A tryptophan on a helix of RNA pyrophosphohydrolase sits in the middle of the surface that this 75-residue minibinder is modelled to cover. The structures and binding effects described here all come from computation, and none has been measured.

The target sequence: MIDADGFRANVGIILANTQGQVLWAKRIGHNAWQFPQGGIDRGETPMDAMYRELWEEVGLHPRHVDLLAVTQDWLRYRLPKRYVRHGQYPLCIGQKQKWFLLRLDEPNTQHIRFDEGKAEFDNWQWVSYWYPLGQVIHFKRGVYRRALQELVPELPLQQGLIIPEQNNHLLQF

The starting binder: MKIDPKNPNLTMALLYKYLEAKGIDVEKIDEVFKKFFEKYPKPTEMSEEQLEDLEELLKEQGIDFEEFKKKYLKE

Here is the predicted structure of the unmutated complex.
Amino acid sequence: MIDADGFRANVGIILANTQGQVLWAKRIGHNAWQFPQGGIDRGETPMDAMYRELWEEVGLHPRHVDLLAVTQDWLRYRLPKRYVRHGQYPLCIGQKQKWFLLRLDEPNTQHIRFDEGKAEFDNWQWVSYWYPLGQVIHFKRGVYRRALQELVPELPLQQGLIIPEQNNHLLQF
Amino acid sequence: MKIDPKNPNLTMALLYKYLEAKGIDVEKIDEVFKKFFEKYPKPTEMSEEQLEDLEELLKEQGIDFEEFKKKYLKE
């Protein structure tokens, strides 16, 4: 669905393992890597769309993951002019996204599949949390920066289990 | 408050916010992050070698790392 300002509603998925690394996936037929993402269908909440995309793109069921956080407001990027399709009303000039941070426990890594549902990716790897910021296509970088910055306080600590420090080492000044 | 350098994701997030608050251009900060994580795409901790490399990348952008290290990293 495209809003009155020309932005298509969309969700993004940052899937973290217990080491704090994130899933980074290669688009089929492109030399381009990205986080899983997809449009929100009519009648879906952002969360509904996120779980549908998780199944379609990554082959994971909601029971395989824990939802850790979601970005509070829509994050927007504009499409480069050459990607804008004229003759559509309202014109789609960009996307607006809600980003979800999920945790995948080690045993459930075996369930990752790209051949379930709609095949979007043909390769994947675990990368450091910040690696995608420098690798993503330039017009998505601002959205990636904001999502990664907003969600990082909720990223799992390296050990996966407990005895957290009583203090939170937050990023606030 | 000091952050454990063995938690690189929080360390880098804190560094980003610190540099942004000091008025450093986000394009310079992004370039440092890009170069650093191209060399270390999967670190699970922040080693002395990695911190030295980060400091050098910051110096290439004219950014001094000593204040951040003393305030926010464990010695």
């Amino acid at each position: 669905m495209i809003d009155a300002d020309g932005f298509r509603a969309n969700v993004g998925i940052i899937l973290a393992n217990t080491q704090g690394q994130v899933l980074w996936a290669k688009r089929i037929g492109h030399n381009a890597w990205q986080f899983p993402q997809g449009g929100i269908d009519r009648g879906e909440t952002p969360m509904d769309a996120m779980y549908r995309e998780l199944w379609e793109e990554v082959g994971l069921h909601p029971r395989h993951v824990d939802l850790l956080a979601v970005t509070q407001d829509w994050l927007r990027y504009r499409l480069p002019k050459r990607y804008v399709r004229h003759g559509q009303y309202p014109l789609c000039i960009g996307q607006k996204q809600k980003w979800f941070l999920l945790r995948l426990d080690e045993p459930n890594t075996q369930h990752i599949r790209f051949d379930e549902g709609k095949a979007e990716f043909d390769n994947w790897q675990w990368v450091s949390y910040w690696y995608p910021l420098g690798q993503v296509i330039h017009f998505k970088r601002g959205v990636y920066r904001r999502a990664l910055q907003e969600l990082v306080p909720e990223l799992p600590l390296q050990q996966g289990l407990i005895i957290p420090e009583q203090n939170n080492h937050l990023l606030q000044f | 408050m000091k952050i454990d350098p063995k938690n690189p994701n929080l360390t880098m997030a804190l560094l980003y916010k610190y540099l942004e608050a000091k008025g450093i251009d986000v394009e310079k900060i992004d370039e440092v992050f890009k170069k650093f994580f191209e060399k270390y795409p999967k670190p699970t901790e922040m080693s002395e070698e990695q911190l030295e490399d980060l400091e050098e990348l910051l110096k290439e952008q004219g950014i001094d790392f000593e204040e951040f290290k003393k305030k926010y990293l464990k010695e």

That tryptophan is the target's W130. In the starting model it meets M12 and A13 from the binder's first helix, and F33 and F37 from its second. Nearby, binder D30 forms a salt bridge with target R145, while the loop after the second helix runs past target Q21 and S128. Each trial makes substitutions in the template, meaning the best design so far, and is judged against it.

The K6W/A13L/F33R variant is predicted to bind far less tightly than the starting template. It yields no reliable bound structure, so only the old contacts offer clues. Binder A13 and F33 both lay against target W130, and K6, in a loop, made a backbone hydrogen bond to Q158. Added bulk or charge beside the tryptophan could be responsible, but the substitutions cannot be separated.

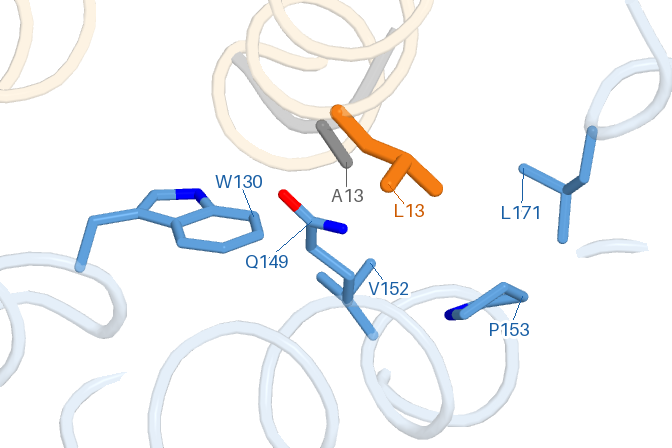
A13L near target W130, Q149 and L171, with the old side chain in gray, the new one in orange and target residues in blue. Dashes in these pictures mark polar contacts in a single prediction; the text counts only contacts that most of the models share.

The next trial models K2P/K42D/E45Q, which appears to impair binding. Binder loop residue 42 trades a backbone hydrogen bond to target Q21 for a hydrogen bond from the aspartate, while positions 2 and 45 have little contact before or after. The first helix loses contacts with target L171 and F173 and its hydrogen bond to R145, which may account for the decline.

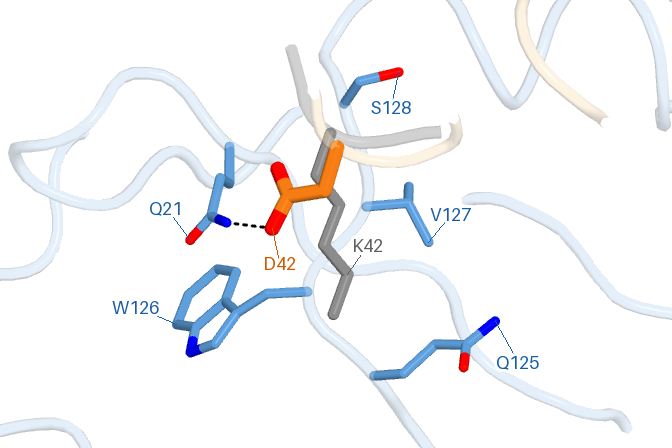
K42D beside target Q21 and the stretch from Q125 to S128.

When D30E is applied, predicted binding weakens sharply. The glutamate keeps the salt bridge to target R145, although binder E38, further along the second helix, loses its hydrogen bond to Q135. The contacts hardly explain so large a drop. Perhaps the longer side chain can hold the bridge only by nudging the helix.

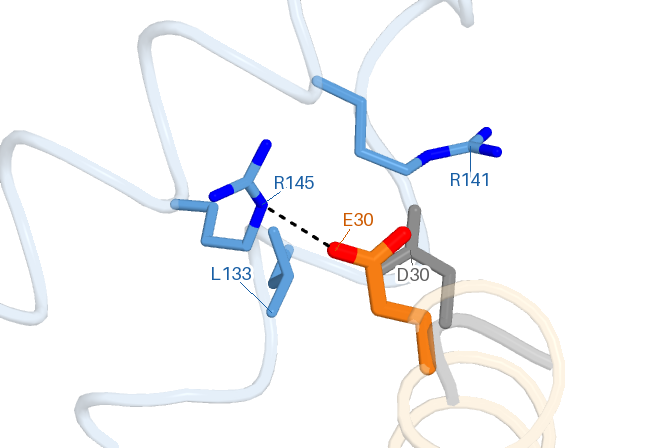
D30E with target L133, R141 and R145.

E20R/E38G/E45S greatly hurts computed binding. The complex cannot be placed with confidence. In the template, binder E38 hydrogen-bonds to target Q135, while E20 and E45 only graze Q149 and Q158. Glycine tends to destabilize helices, and removing these acids makes the binder more positive beside an arginine-rich patch, so either effect could contribute.

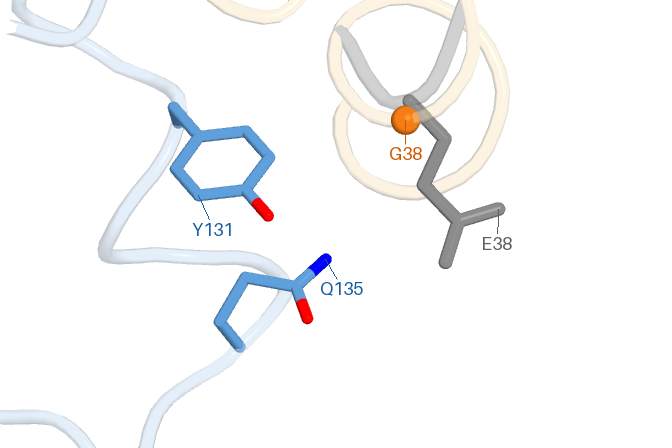
E38G near target Y131 and Q135.

The binder with Y16L is expected to bind more avidly, and it becomes the template. Leucine, on the first helix, gives up the tyrosine's hydrogen bond to target R145 but still touches R145 and Q149, and now reaches W130. Binder E20 gains a salt bridge to R146 and F33 meets L133, though Y18 leaves F173. A compact nonpolar side chain seems to let both helices settle around the tryptophan.

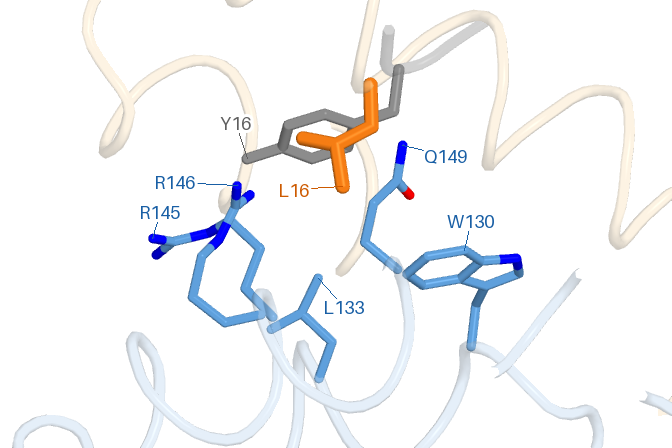
Y16L among target W130, L133, R145, R146 and Q149.

Carrying I3V/T44I/Y72H, the binder is predicted to bind better, and all these substitutions go forward. Loop residue T44 had no lasting contact in the template, whereas isoleucine rests against target Q19 and Q21 and makes a backbone hydrogen bond to Q158. Binder positions 3 and 72 stay off the interface, while M1 gains L171 and N9 bonds to the backbone of G20. The loop is a plausible source of the gain, but it is not tested alone.

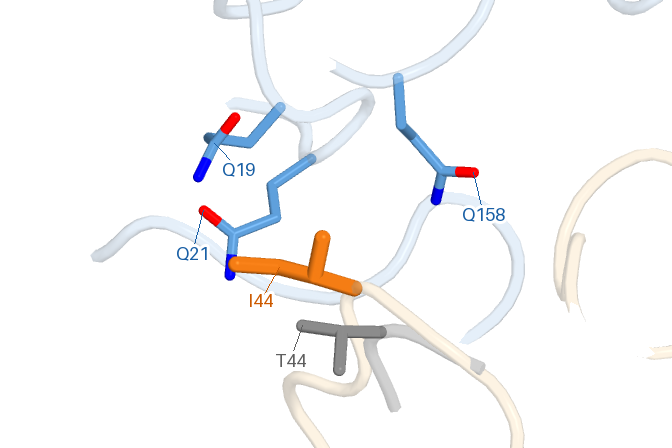
T44I with target Q19, Q21 and Q158.

The N9A/M12Y/E20Y variant binds far less tightly in the prediction. All these changes lie on the first helix, and the binder shifts position. Alanine loses the hydrogen bond from N9 to the backbone of target G20, along with contacts to Y129 and L155. Y12 still touches W130, but Y20 exchanges the R146 salt bridge for contact with P153. The helix has probably lost anchors at both ends.

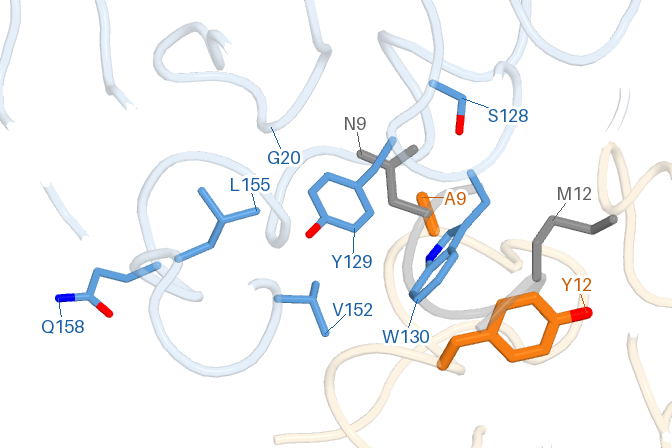
N9A and M12Y near target G20, Y129, W130 and L155.

Modelling L16Y/V26D/I44T suggests impaired binding. Binder Y16 regains its hydrogen bond to target R145 and D26 adds a salt bridge to the same arginine, while T44 loses the backbone bond to Q158. Position 16 no longer reaches W130, and the E20–R146 and F33–L133 pairings that arrived with leucine disappear. Extra polar bonds apparently do not make up for that fit.

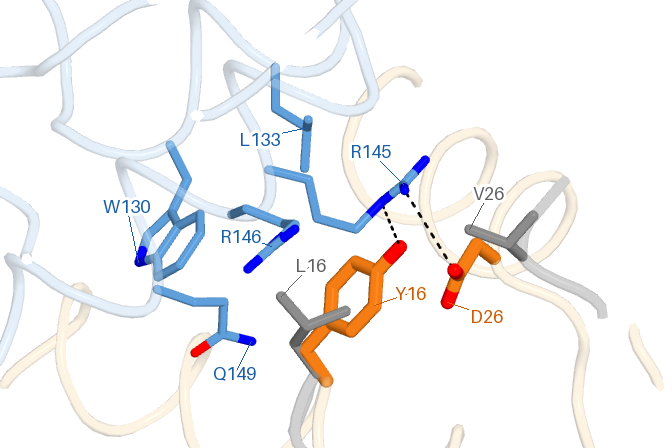
L16Y and V26D with target W130, R145, R146 and Q149.

With K6R, predicted binding persists about unchanged, and the template stays. Either long, positive side chain on this binder loop lies against target L161. Binder M1 loses its contact with L171 at no evident cost.

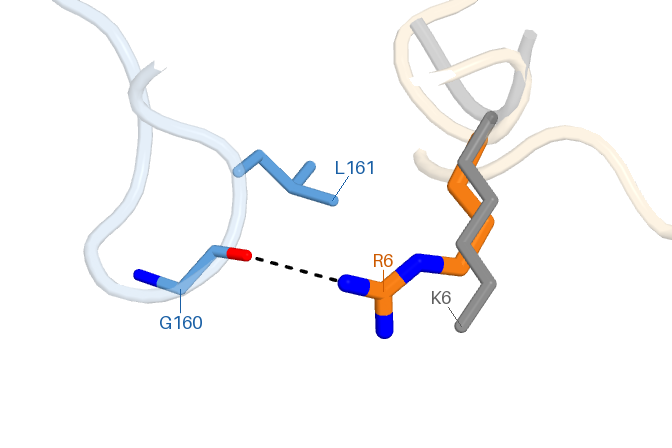
K6R next to target G160 and L161.

K17S neither helps nor hurts computed binding, and is not kept. The lysine on the first helix leaned on target F173, whereas the short serine only brushes F173 and Q149. That contact looks dispensable.

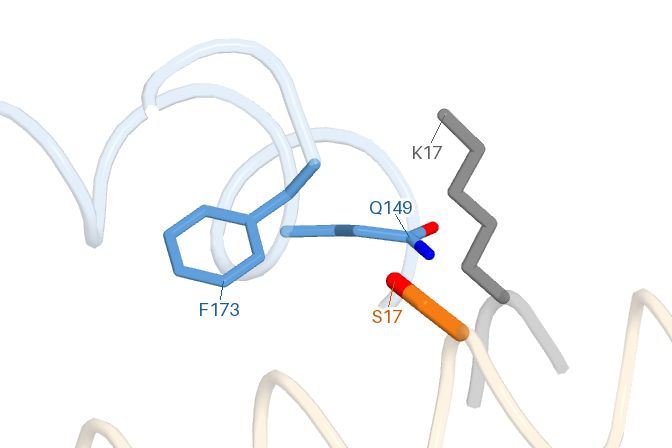
K17S with target Q149 and F173.

The binder with K17R/F33D/I44R is expected to bind much less avidly. Its R17 moves from target F173 to Q149, and R44 hydrogen-bonds to Q19 but lets go of Q21 and Q158. Aspartate at 33 bonds to the backbone of G134 and abandons W130, and the E20 salt bridge breaks too. Putting a charge in place of the aromatic ring is a likely cause, consistent with the earlier trial containing F33R, though neither isolates it.

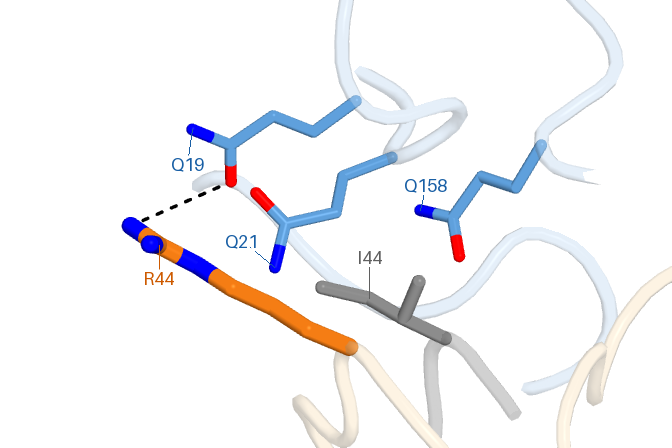
I44R beside target Q19, Q21 and Q158.

Carrying P8A/E20R/D30N, the binder binds far worse in the model. Its position shifts, and the salt bridges from binder E20 to target R146 and from D30 to R145 both vanish. R20 now sits close to R145, where like charges should repel. Position 8 only skims W130 either way, so the loss of the acids is the more likely explanation.

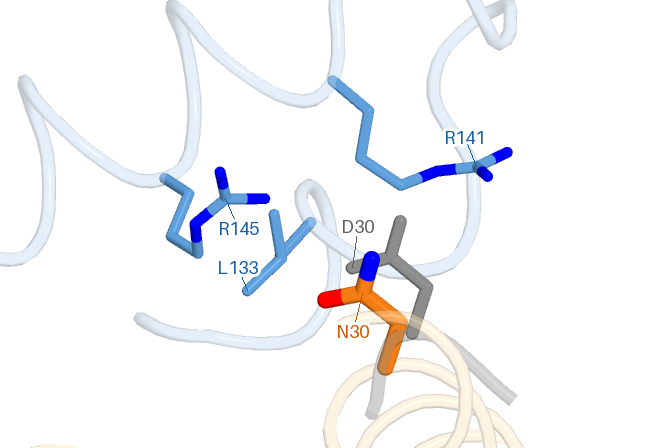
D30N with target L133, R141 and R145.

The K6R/K42Y/P43A variant is predicted to bind more tightly and becomes the template. Binder Y42 keeps the backbone bond to target Q21, adds a hydrogen bond to Q125 and lies against V127, using both its hydroxyl and its ring. A43 replaces proline's simple contact with S128 by a backbone hydrogen bond. Since K6R alone made no difference, the gain probably comes from this loop pair.

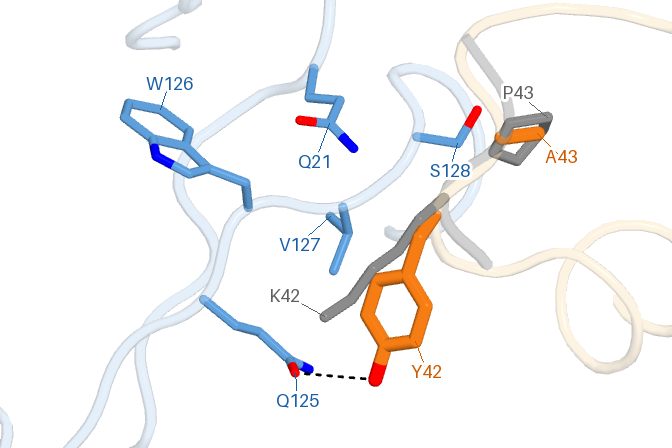
K42Y and P43A along target Q21, Q125, V127 and S128.

N9Q/L10V/M12Y appears to impair modelled binding. Binder Q9 still touches target Y129 and W130 but loses the bond to G20, V10 moves from L171 to V152, and Y12 stays on W130. The E20 salt bridge also goes. Both replacements of N9 forfeit the G20 bond, but both come with M12Y, so the cause remains ambiguous.

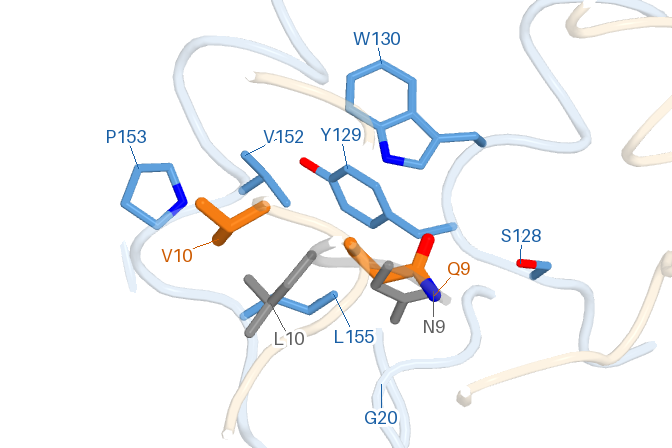
N9Q and L10V near target G20, Y129, W130 and V152.

When A13G/I44T/D53E is applied, predicted binding holds about steady, and the template is retained. Binder G13 preserves the backbone bond to target Q149, and position 53 is away from the interface. T44 keeps the isoleucine's contacts with Q19, Q21 and Q158, suggesting that either branched residue can serve here.

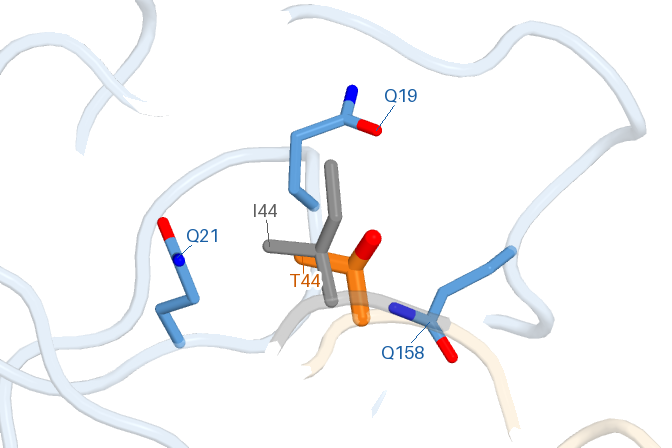
I44T with target Q19, Q21 and Q158.

F33Y/I44T/K74I leaves computed binding much as it was, and is not carried forward. Tyrosine at binder position 33 covers target W130 and L133 as phenylalanine did, which fits a preference for an aromatic ring. T44 drops the Q158 bond this time, and I74 loses a fleeting contact with E165, without apparent penalty.

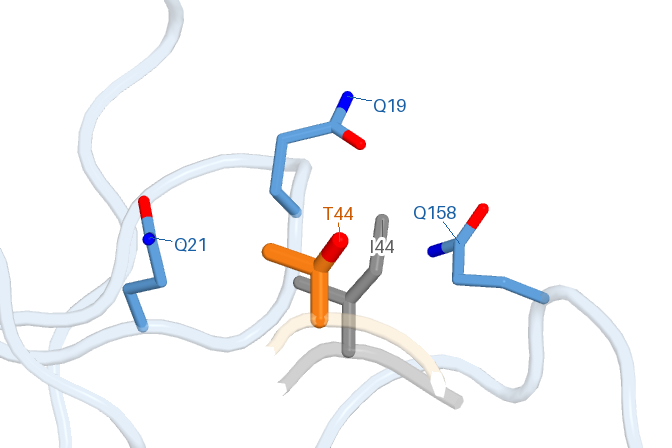
I44T shown against target Q19, Q21 and Q158.

The best design overall carries I3V/K6R/Y16L/K42Y/P43A/T44I/Y72H. It has a confidently modelled interface and is predicted to bind far better than the start.

Its sequence: MKVDPRNPNLTMALLLKYLEAKGIDVEKIDEVFKKFFEKYPYAIEMSEEQLEDLEELLKEQGIDFEEFKKKHLKE

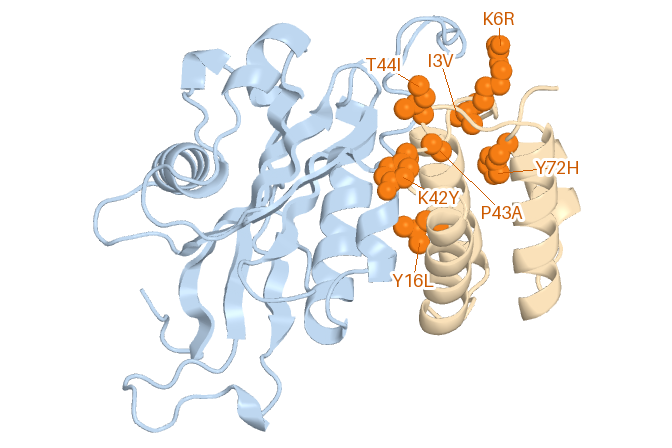
The final complex, with the target in pale blue, the binder in pale orange and side chains that differ from the start as orange spheres.

The predictions favor a nonpolar cradle for target W130, built from binder M12, L16, F33 and F37. Leucine is preferred to tyrosine at 16, and position 33 accepts phenylalanine or tyrosine, while designs with a charge there fare badly. Beside the cradle, the models favor acids facing the target's arginines: glutamate at 20 for R146, and aspartate at 30 for R145, where even glutamate is costly.

At the other side of the site, the favored designs keep asparagine at 9 for the backbone of target G20. They pair tyrosine at 42 with alanine at 43 along Q125 to S128, and place isoleucine or threonine at 44 against Q19 and Q21. Positions 6 and 17 tolerate the swaps tested singly. The predictions argue against arginine at 20, and against adding polar bonds at the expense of close packing around W130.